The target, an HTH hxlR-type domain-containing protein from Bacteroidales: MYVKKNPMDYSDCPVRIAIDVLSSSWNAWLISEISKGVVRPCDLQRSISIAPKRVLTKQLGELEKMGILEKKVYPVLPLKVEYSLTEAGKGLIPIIDQMWQWGDHYKEDYINNTKLI

The starting binder, a nanobody (VHH) of 124 residues: QVQLVESGGGLVQAGGSLRLSCAASGRTDSLQVMGWFRRAPGKEREFVATILLEEGIIFYTDSVKGRFTISRDHAKNTVSLQMNSLRPEDTAVYYCAADDSENVTKDPSGYDYWGQGTRVTVSA

Here is the predicted structure of the unmutated complex.
């Protein structure tokens, strides 16, 4: 058996938990859209149209496994799936909002300093 | 890159049975749904049955309920369609279909992966 685990002890630096959750390409965007009522995978794919469908599907599943999202499946055709934030997921919203504000405020300096254009 | 290979088609008399199998290979760990469509001569592809691979939720078209059973082999990415009480109307090419999303639908455009098809002929 090969064990894949986080070697970090979170008791020393629990901020790394938020970093781990938000580090995947689309996780912050997905969490934010779900908080605004965009809860179905098809609507999320439309809202985050630059992201590949397969990647969004994978990241939604990972967020559910981490306990950030809940999934509700309605067995009808066409299939209806809805995601919602858990209490842990709701707790990330103010953090994401502050990250957005910081990024918006410093984006010009960041671009100039890193020559991203 | 997922490849689907159907098997089990053939000629059978009305009232008989056939079992179709679809083996998925390649990067199958992302698949969320597998199922069966069929195309009768001169018609569009018609939804037959589908299964959500993790949840095990199953859908059938009305004309096959009670006669067809879809099942999955957990150890392999293989889906089977047991077809009992076959009728001449069931004559078609049967296609395996799969997708990376849970968007289960009767619309063939909702599925990214397809097999080449296996012919089923039901004689009167």

The site had two chemically distinct parts. A helical stretch of the target presented the basic residues K53 and R54 together with T57, while a loop presented the nonpolar P75, V76, L77 and L79, with another basic residue, K71, on the preceding strand. The starting nanobody met the helix with CDR1 and CDR3, and the strand and loop with CDR2, CDR3 and framework residue F47. Residues are numbered sequentially along each chain, without an antibody numbering scheme.

All structures and effects on binding described here were computed predictions, and none was measured. Each round mutated the best design so far, termed the parent, and was judged against it.

## Round 1: F59Y

The CDR2 mutation F59Y was predicted to be harmful. In the parent, F59 lay against P75, V76, L77 and L79 of the target loop, whereas the mutant could not be placed on the target with confidence. Tyrosine adds only a hydroxyl, which suggested that a polar group was poorly tolerated on this nonpolar surface. F59 was retained.

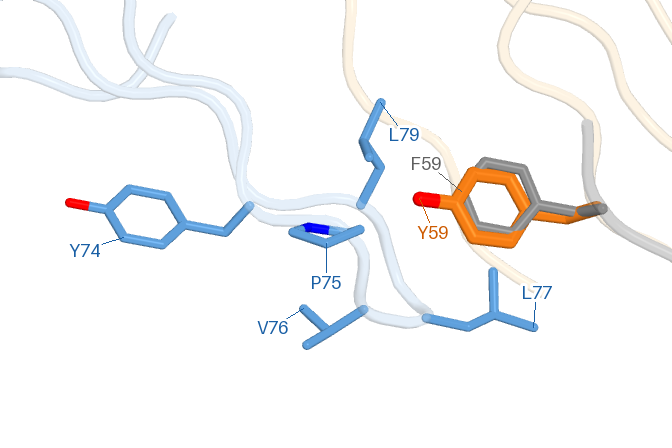
F59Y beside target residues P75, V76, L77 and L79, with the old side chain in gray, the new one in orange and the target's residues in blue. Here and below, any dashes link polar atoms that lie close in one sampled model; the discussion ignores those that don't recur across predictions.

## Round 2: V104T

V104T, in CDR3, reduced predicted binding and was discarded. V104 had touched target L77 and L79 and formed a backbone-to-backbone hydrogen bond with L79; the mutant gave no reliable binding geometry. Threonine has nearly the shape of valine but replaces a methyl with a hydroxyl, so the likely cost was added polarity against the leucines.

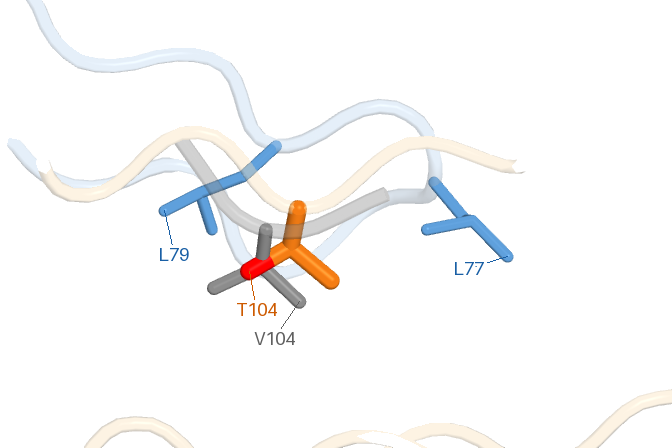
V104T with target residues L77 and L79.

## Round 3: F59Y and D99M

Combining F59Y with the CDR3 mutation D99M was computed to be unfavorable, and the parent stood. Besides altering the ring that rested on the target loop, the pair removed the carboxylate through which D99 formed a salt bridge with target K53. The resulting complex was uncertain. Because F59Y had been unfavorable alone, the contribution of D99M could not be determined.

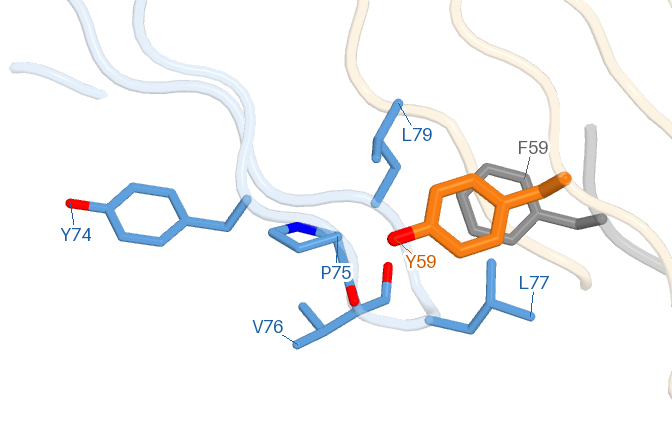
F59Y with target residues Y74, P75, V76, L77 and L79.

## Round 4: S101W

Predicted binding was essentially unchanged by S101W in CDR3. The serine had touched only target K53, while the tryptophan reached P41, K53, L56, T57 and L60, and binder D29 gained a salt bridge with target K58. The broader contact brought no computed benefit, perhaps because the cost of fitting so large a ring offset it. The mutation was not carried forward.

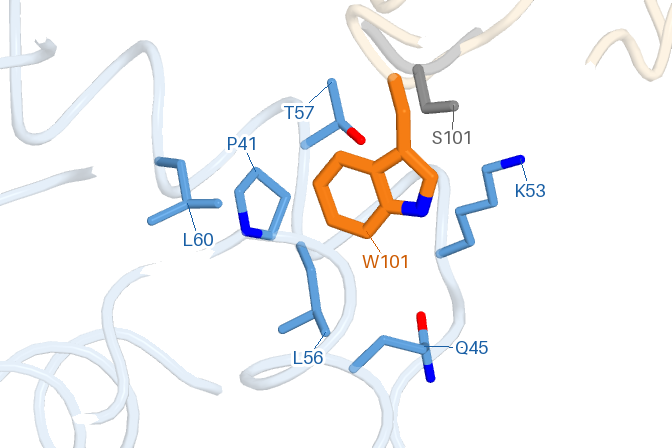
S101W among target residues P41, Q45, K53, L56, T57 and L60.

## Round 5: D100E

Lengthening an acidic CDR3 side chain by D100E was predicted to be harmless but offered no advantage. Glutamate rested against target R54, as aspartate had. With the negative charge preserved beside the arginine, an extra methylene apparently mattered little, and the parent kept D100.

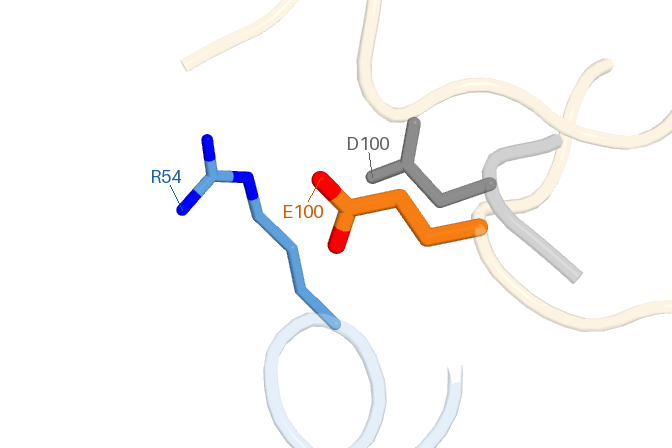
D100E next to target R54.

## Round 6: S30K and N103M

S30K in CDR1 and N103M in CDR3 were together expected to reduce affinity, and neither was kept. S30 had contacted target R54, N103 had lacked a consistent partner, and the double mutant had no dependable placement. A lysine beside R54 could have caused charge repulsion, although the two mutations were not separated.

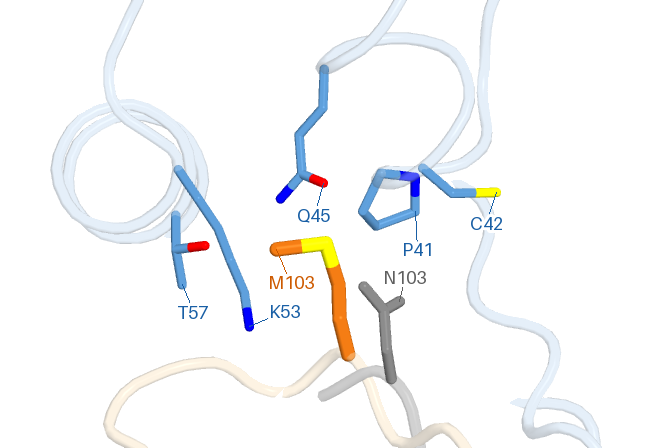
N103M with target residues P41, C42, Q45, K53 and T57.

## Round 7: T105Q

The CDR3 mutation T105Q was computed to be roughly neutral. T105 only grazed target L77 and P78, consistent with a peripheral position that contributed little. The glutamine variant was not modelled with confidence, however, so its contacts remained unknown and the evidence of tolerance was weak. The parent was unchanged.

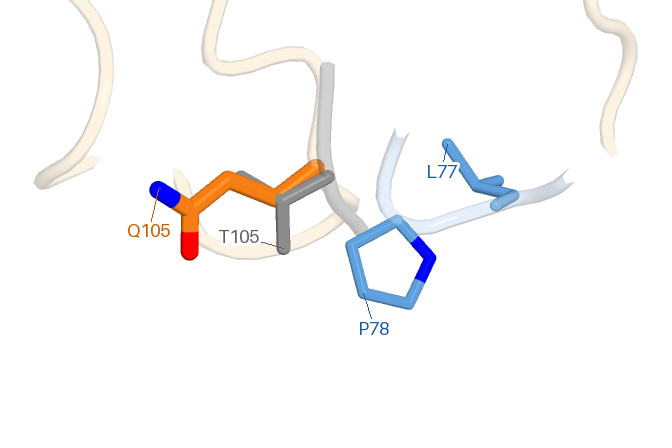
T105Q near target L77 and P78.

## Round 8: E55I and E102I

The paired mutations E55I in CDR2 and E102I in CDR3 were predicted to be harmful. Both glutamates had formed salt bridges with target K71, and with isoleucine at both positions no trustworthy complex emerged. Depriving the lysine of both acidic partners was a plausible cause, but the round did not show whether both were needed. The pair was dropped.

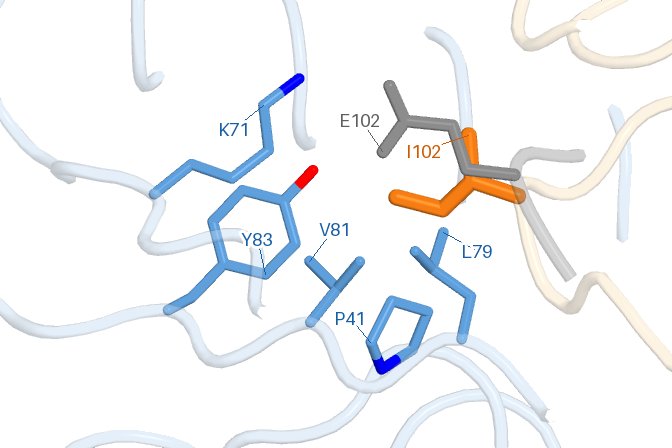
E102I with target residues P41, K71, L79, V81 and Y83.

## Round 9: D100N

With D100N, predicted binding was reduced, so the starting design remained the parent. D100 had lain against target R54, whereas the position of the mutant was unresolved. Asparagine is about the size of aspartate but uncharged. Together with the neutral result for glutamate, this suggested that a small polar residue here benefited from a negative charge facing the arginine.

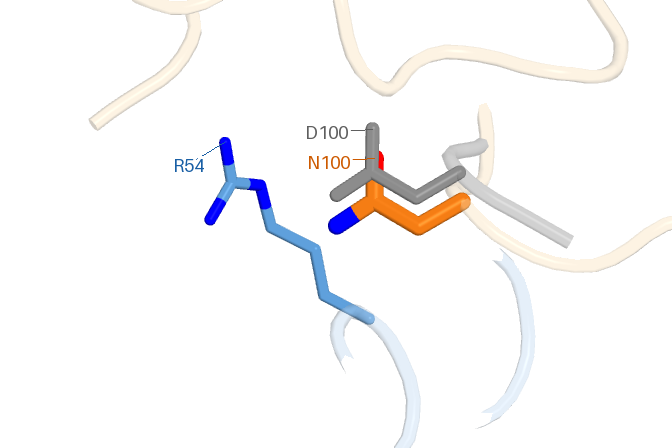
D100N beside target R54.

## Round 10: D100Y

D100Y was expected to enhance affinity and was adopted into the parent. Where aspartate had touched only target R54, tyrosine packed against both K53 and R54 and made a backbone hydrogen bond to T57. Binder E102 also gained contact with target V81, a strand residue. An aromatic ring can lie along the aliphatic portions of lysine and arginine and interact with their cationic ends. This may explain why tyrosine more than made up for the lost charge when asparagine had not.

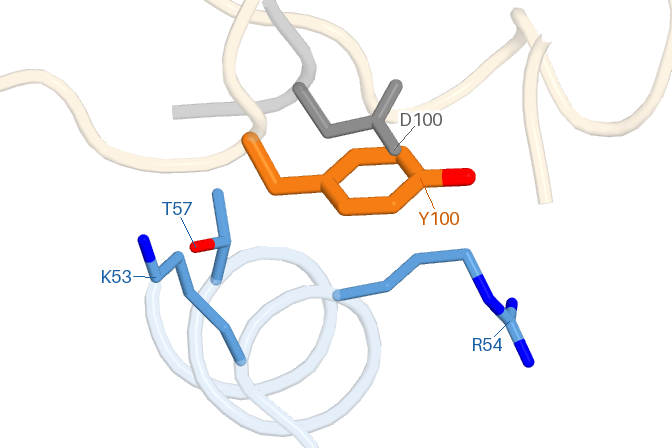
D100Y with target residues K53, R54 and T57.

## Round 11: E102L and N103S

The adjacent CDR3 mutations E102L and N103S greatly improved predicted binding, and the double mutant became the parent. E102 had formed a salt bridge with target K71, touched V81 and hydrogen-bonded to Y83. Leucine gave up the polar interactions and packed against K71 and V81. Position 103 stayed marginal: asparagine had brushed target C42 and L79, and serine brushed only L79. Elsewhere, binder I57 lost contact with target P75.

One interpretation was that V81 and the aliphatic stem of K71 suited a nonpolar partner better than a carboxylate, which is costly to strip of water. In contrast to round 8, binder E55 remained available to pair with the lysine. Neither mutation was tested alone, so the gain could be credited only to the pair.

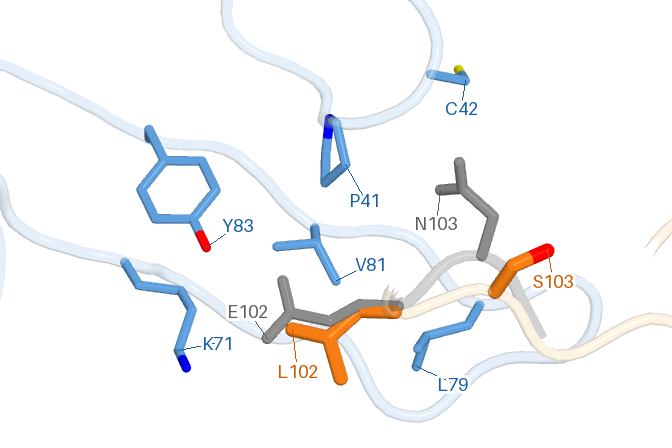
E102L and N103S with target residues P41, C42, K71, L79, V81 and Y83.

## Round 12: V104I

V104I was computed to be unfavorable and was not retained. Isoleucine preserved the packing against target L77 and L79 as well as the backbone hydrogen bond with L79, so the contacts did not explain the result. Read alongside V104T, it hinted that the position was sensitive to size as well as polarity.

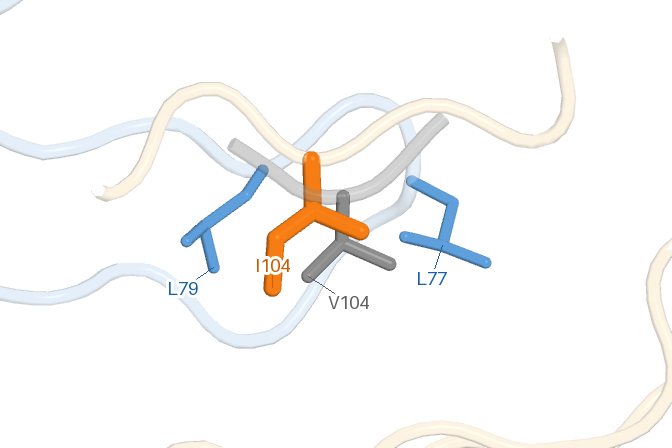
V104I beside target L77 and L79.

## Round 13: Y100D and K106E

Y100D and K106E, both in CDR3, were expected to reduce affinity sharply. The restored aspartate kept the contact with target R54 and the backbone hydrogen bond to T57 but no longer packed against K53. E106 touched target L77 as the lysine had, and binder I57 gained contact with target V73. Round 10 implied that losing the ring accounted for some of the decline, though the charge reversal at 106 may have added to it. The parent kept Y100 and K106.

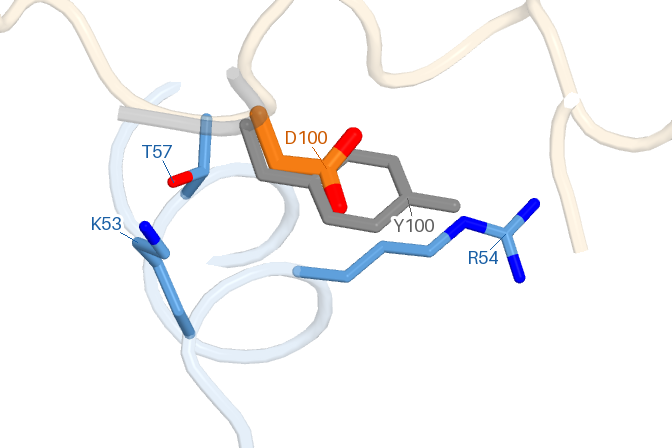
Y100D with target residues K53, R54 and T57.

## Round 14: D99Q

D99Q was predicted to be very harmful and was rejected. The salt bridge from D99 to target K53 disappeared, glutamine found no stable partner, and binder S101 also lost its contact with K53. New interactions did not compensate: a salt bridge from binder D29 to target K58, and packing of binder I57 and L102 against target V73 and L79, respectively. The charge pair therefore appeared important, possibly also for holding this part of CDR3 against the helix.

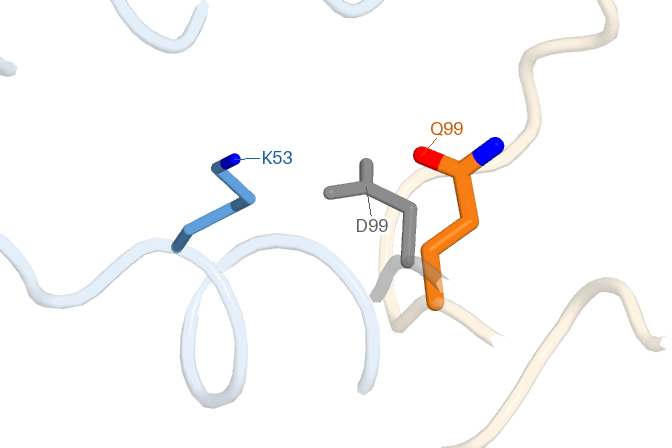
D99Q near target K53.

## Round 15: F59Y

Introduced into the current parent, F59Y again reduced predicted binding. This time the mutant's contacts could be examined: phenylalanine had covered target P75, V76, L77 and L79, but tyrosine retained only L77. This supported the inference that the hydroxyl kept the ring from settling onto the nonpolar loop. F59 stayed in place.

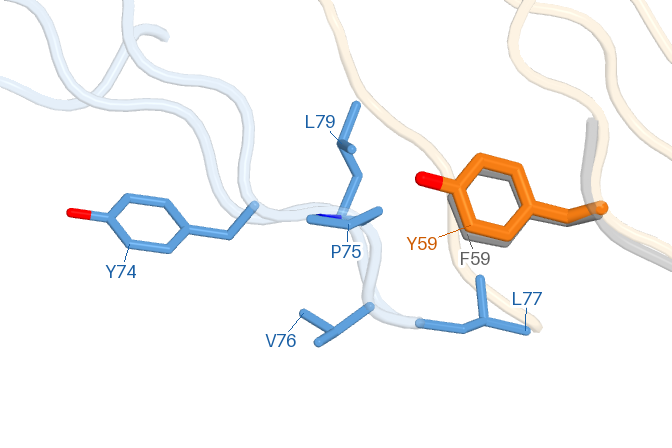
F59Y alongside target residues Y74, P75, V76, L77 and L79.

## Round 16: Y100R

Y100R was computed to be strongly unfavorable, and tyrosine was kept. Y100 had engaged target K53, R54 and T57, whereas no credible arrangement was obtained for the arginine variant. Repulsion from K53 and R54, compounded by loss of the aromatic ring, was the most likely explanation.

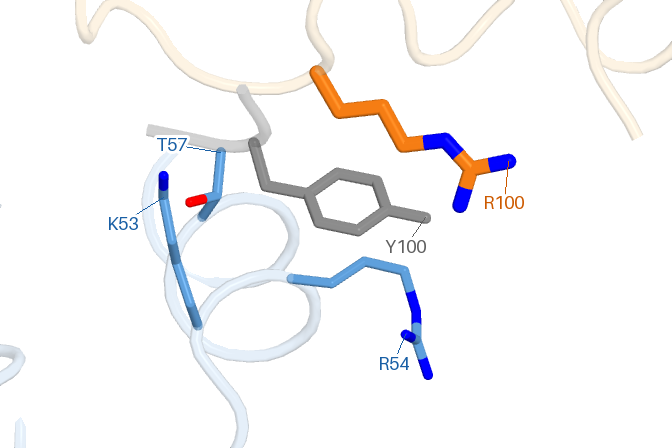
Y100R with target residues K53, R54 and T57.

## Round 17: S101T

S101T was predicted to be helpful and gave a new parent. Serine had touched target K53, while threonine instead packed against the helical residues P41 and C42. Binder L102 additionally reached target L79, and binder S30 lost contact with target R54. The added methyl group probably suited the small nonpolar patch formed by proline and cysteine, while demanding little extra room.

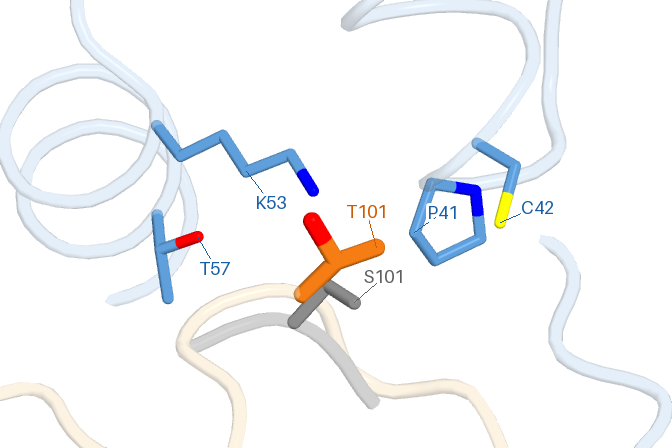
S101T among target residues P41, C42, K53 and T57.

## Round 18: T101W

Predicted binding was greatly reduced by T101W, which was discarded. Tryptophan kept the contact with target P41, lost C42 and extended to Q45, K53, L56 and L60. As in round 4, touching more of the target brought no benefit. Tryptophan had merely matched serine in the starting design; here it replaced a more favorable threonine in an altered CDR3, where its bulk may have been harder to accommodate.

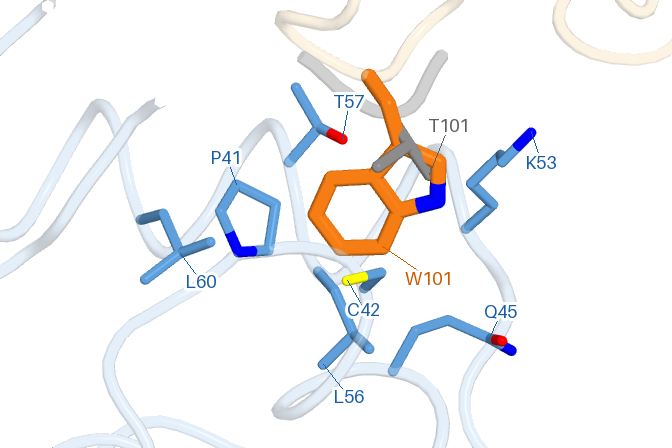
T101W with target residues P41, C42, Q45, K53, L56 and L60.

## The final design

The best design overall was the parent established in round 17: QVQLVESGGGLVQAGGSLRLSCAASGRTDSLQVMGWFRRAPGKEREFVATILLEEGIIFYTDSVKGRFTISRDHAKNTVSLQMNSLRPEDTAVYYCAADYTLSVTKDPSGYDYWGQGTRVTVSA

It carried four consecutive CDR3 mutations, D100Y, S101T, E102L and N103S. Its predicted binding was far better than that of the starting nanobody, and its interface was modelled with confidence.

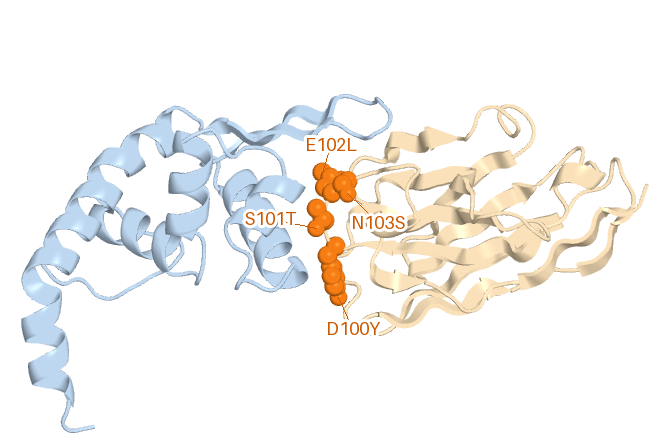
The whole final complex, with the target in pale blue, the binder in pale orange and the side chains that differ from the start as orange spheres.

## What the target favored

At the basic helix, the predictions favored a combination of acidic and aromatic side chains. Binder D99 and D112 formed salt bridges with target K53, and Y100 lay across K53 and R54. Beside them, a compact threonine at binder position 101 suited target P41 and C42. Around target K71, the preferred arrangement kept the salt bridge from binder E55 and placed leucine at 102, accompanied by serine at 103, against the target's K71, L79 and V81.

At the target loop, the predictions favored closely fitted nonpolar residues: phenylalanine at binder position 59 and valine at 104, the latter also joined to L79 through the backbone. Binder F47, L52, I57 and K106 added packing there, although these, like D112, were never mutated individually.

The predictions argued against hydroxyl groups at binder positions 59 and 104, a larger residue at 104, tryptophan at 101, removal of the charge at 99, and replacement of both acids near target K71 with isoleucine. They also disfavored asparagine or arginine at 100, where the target's K53 and R54 were best met by an aromatic ring.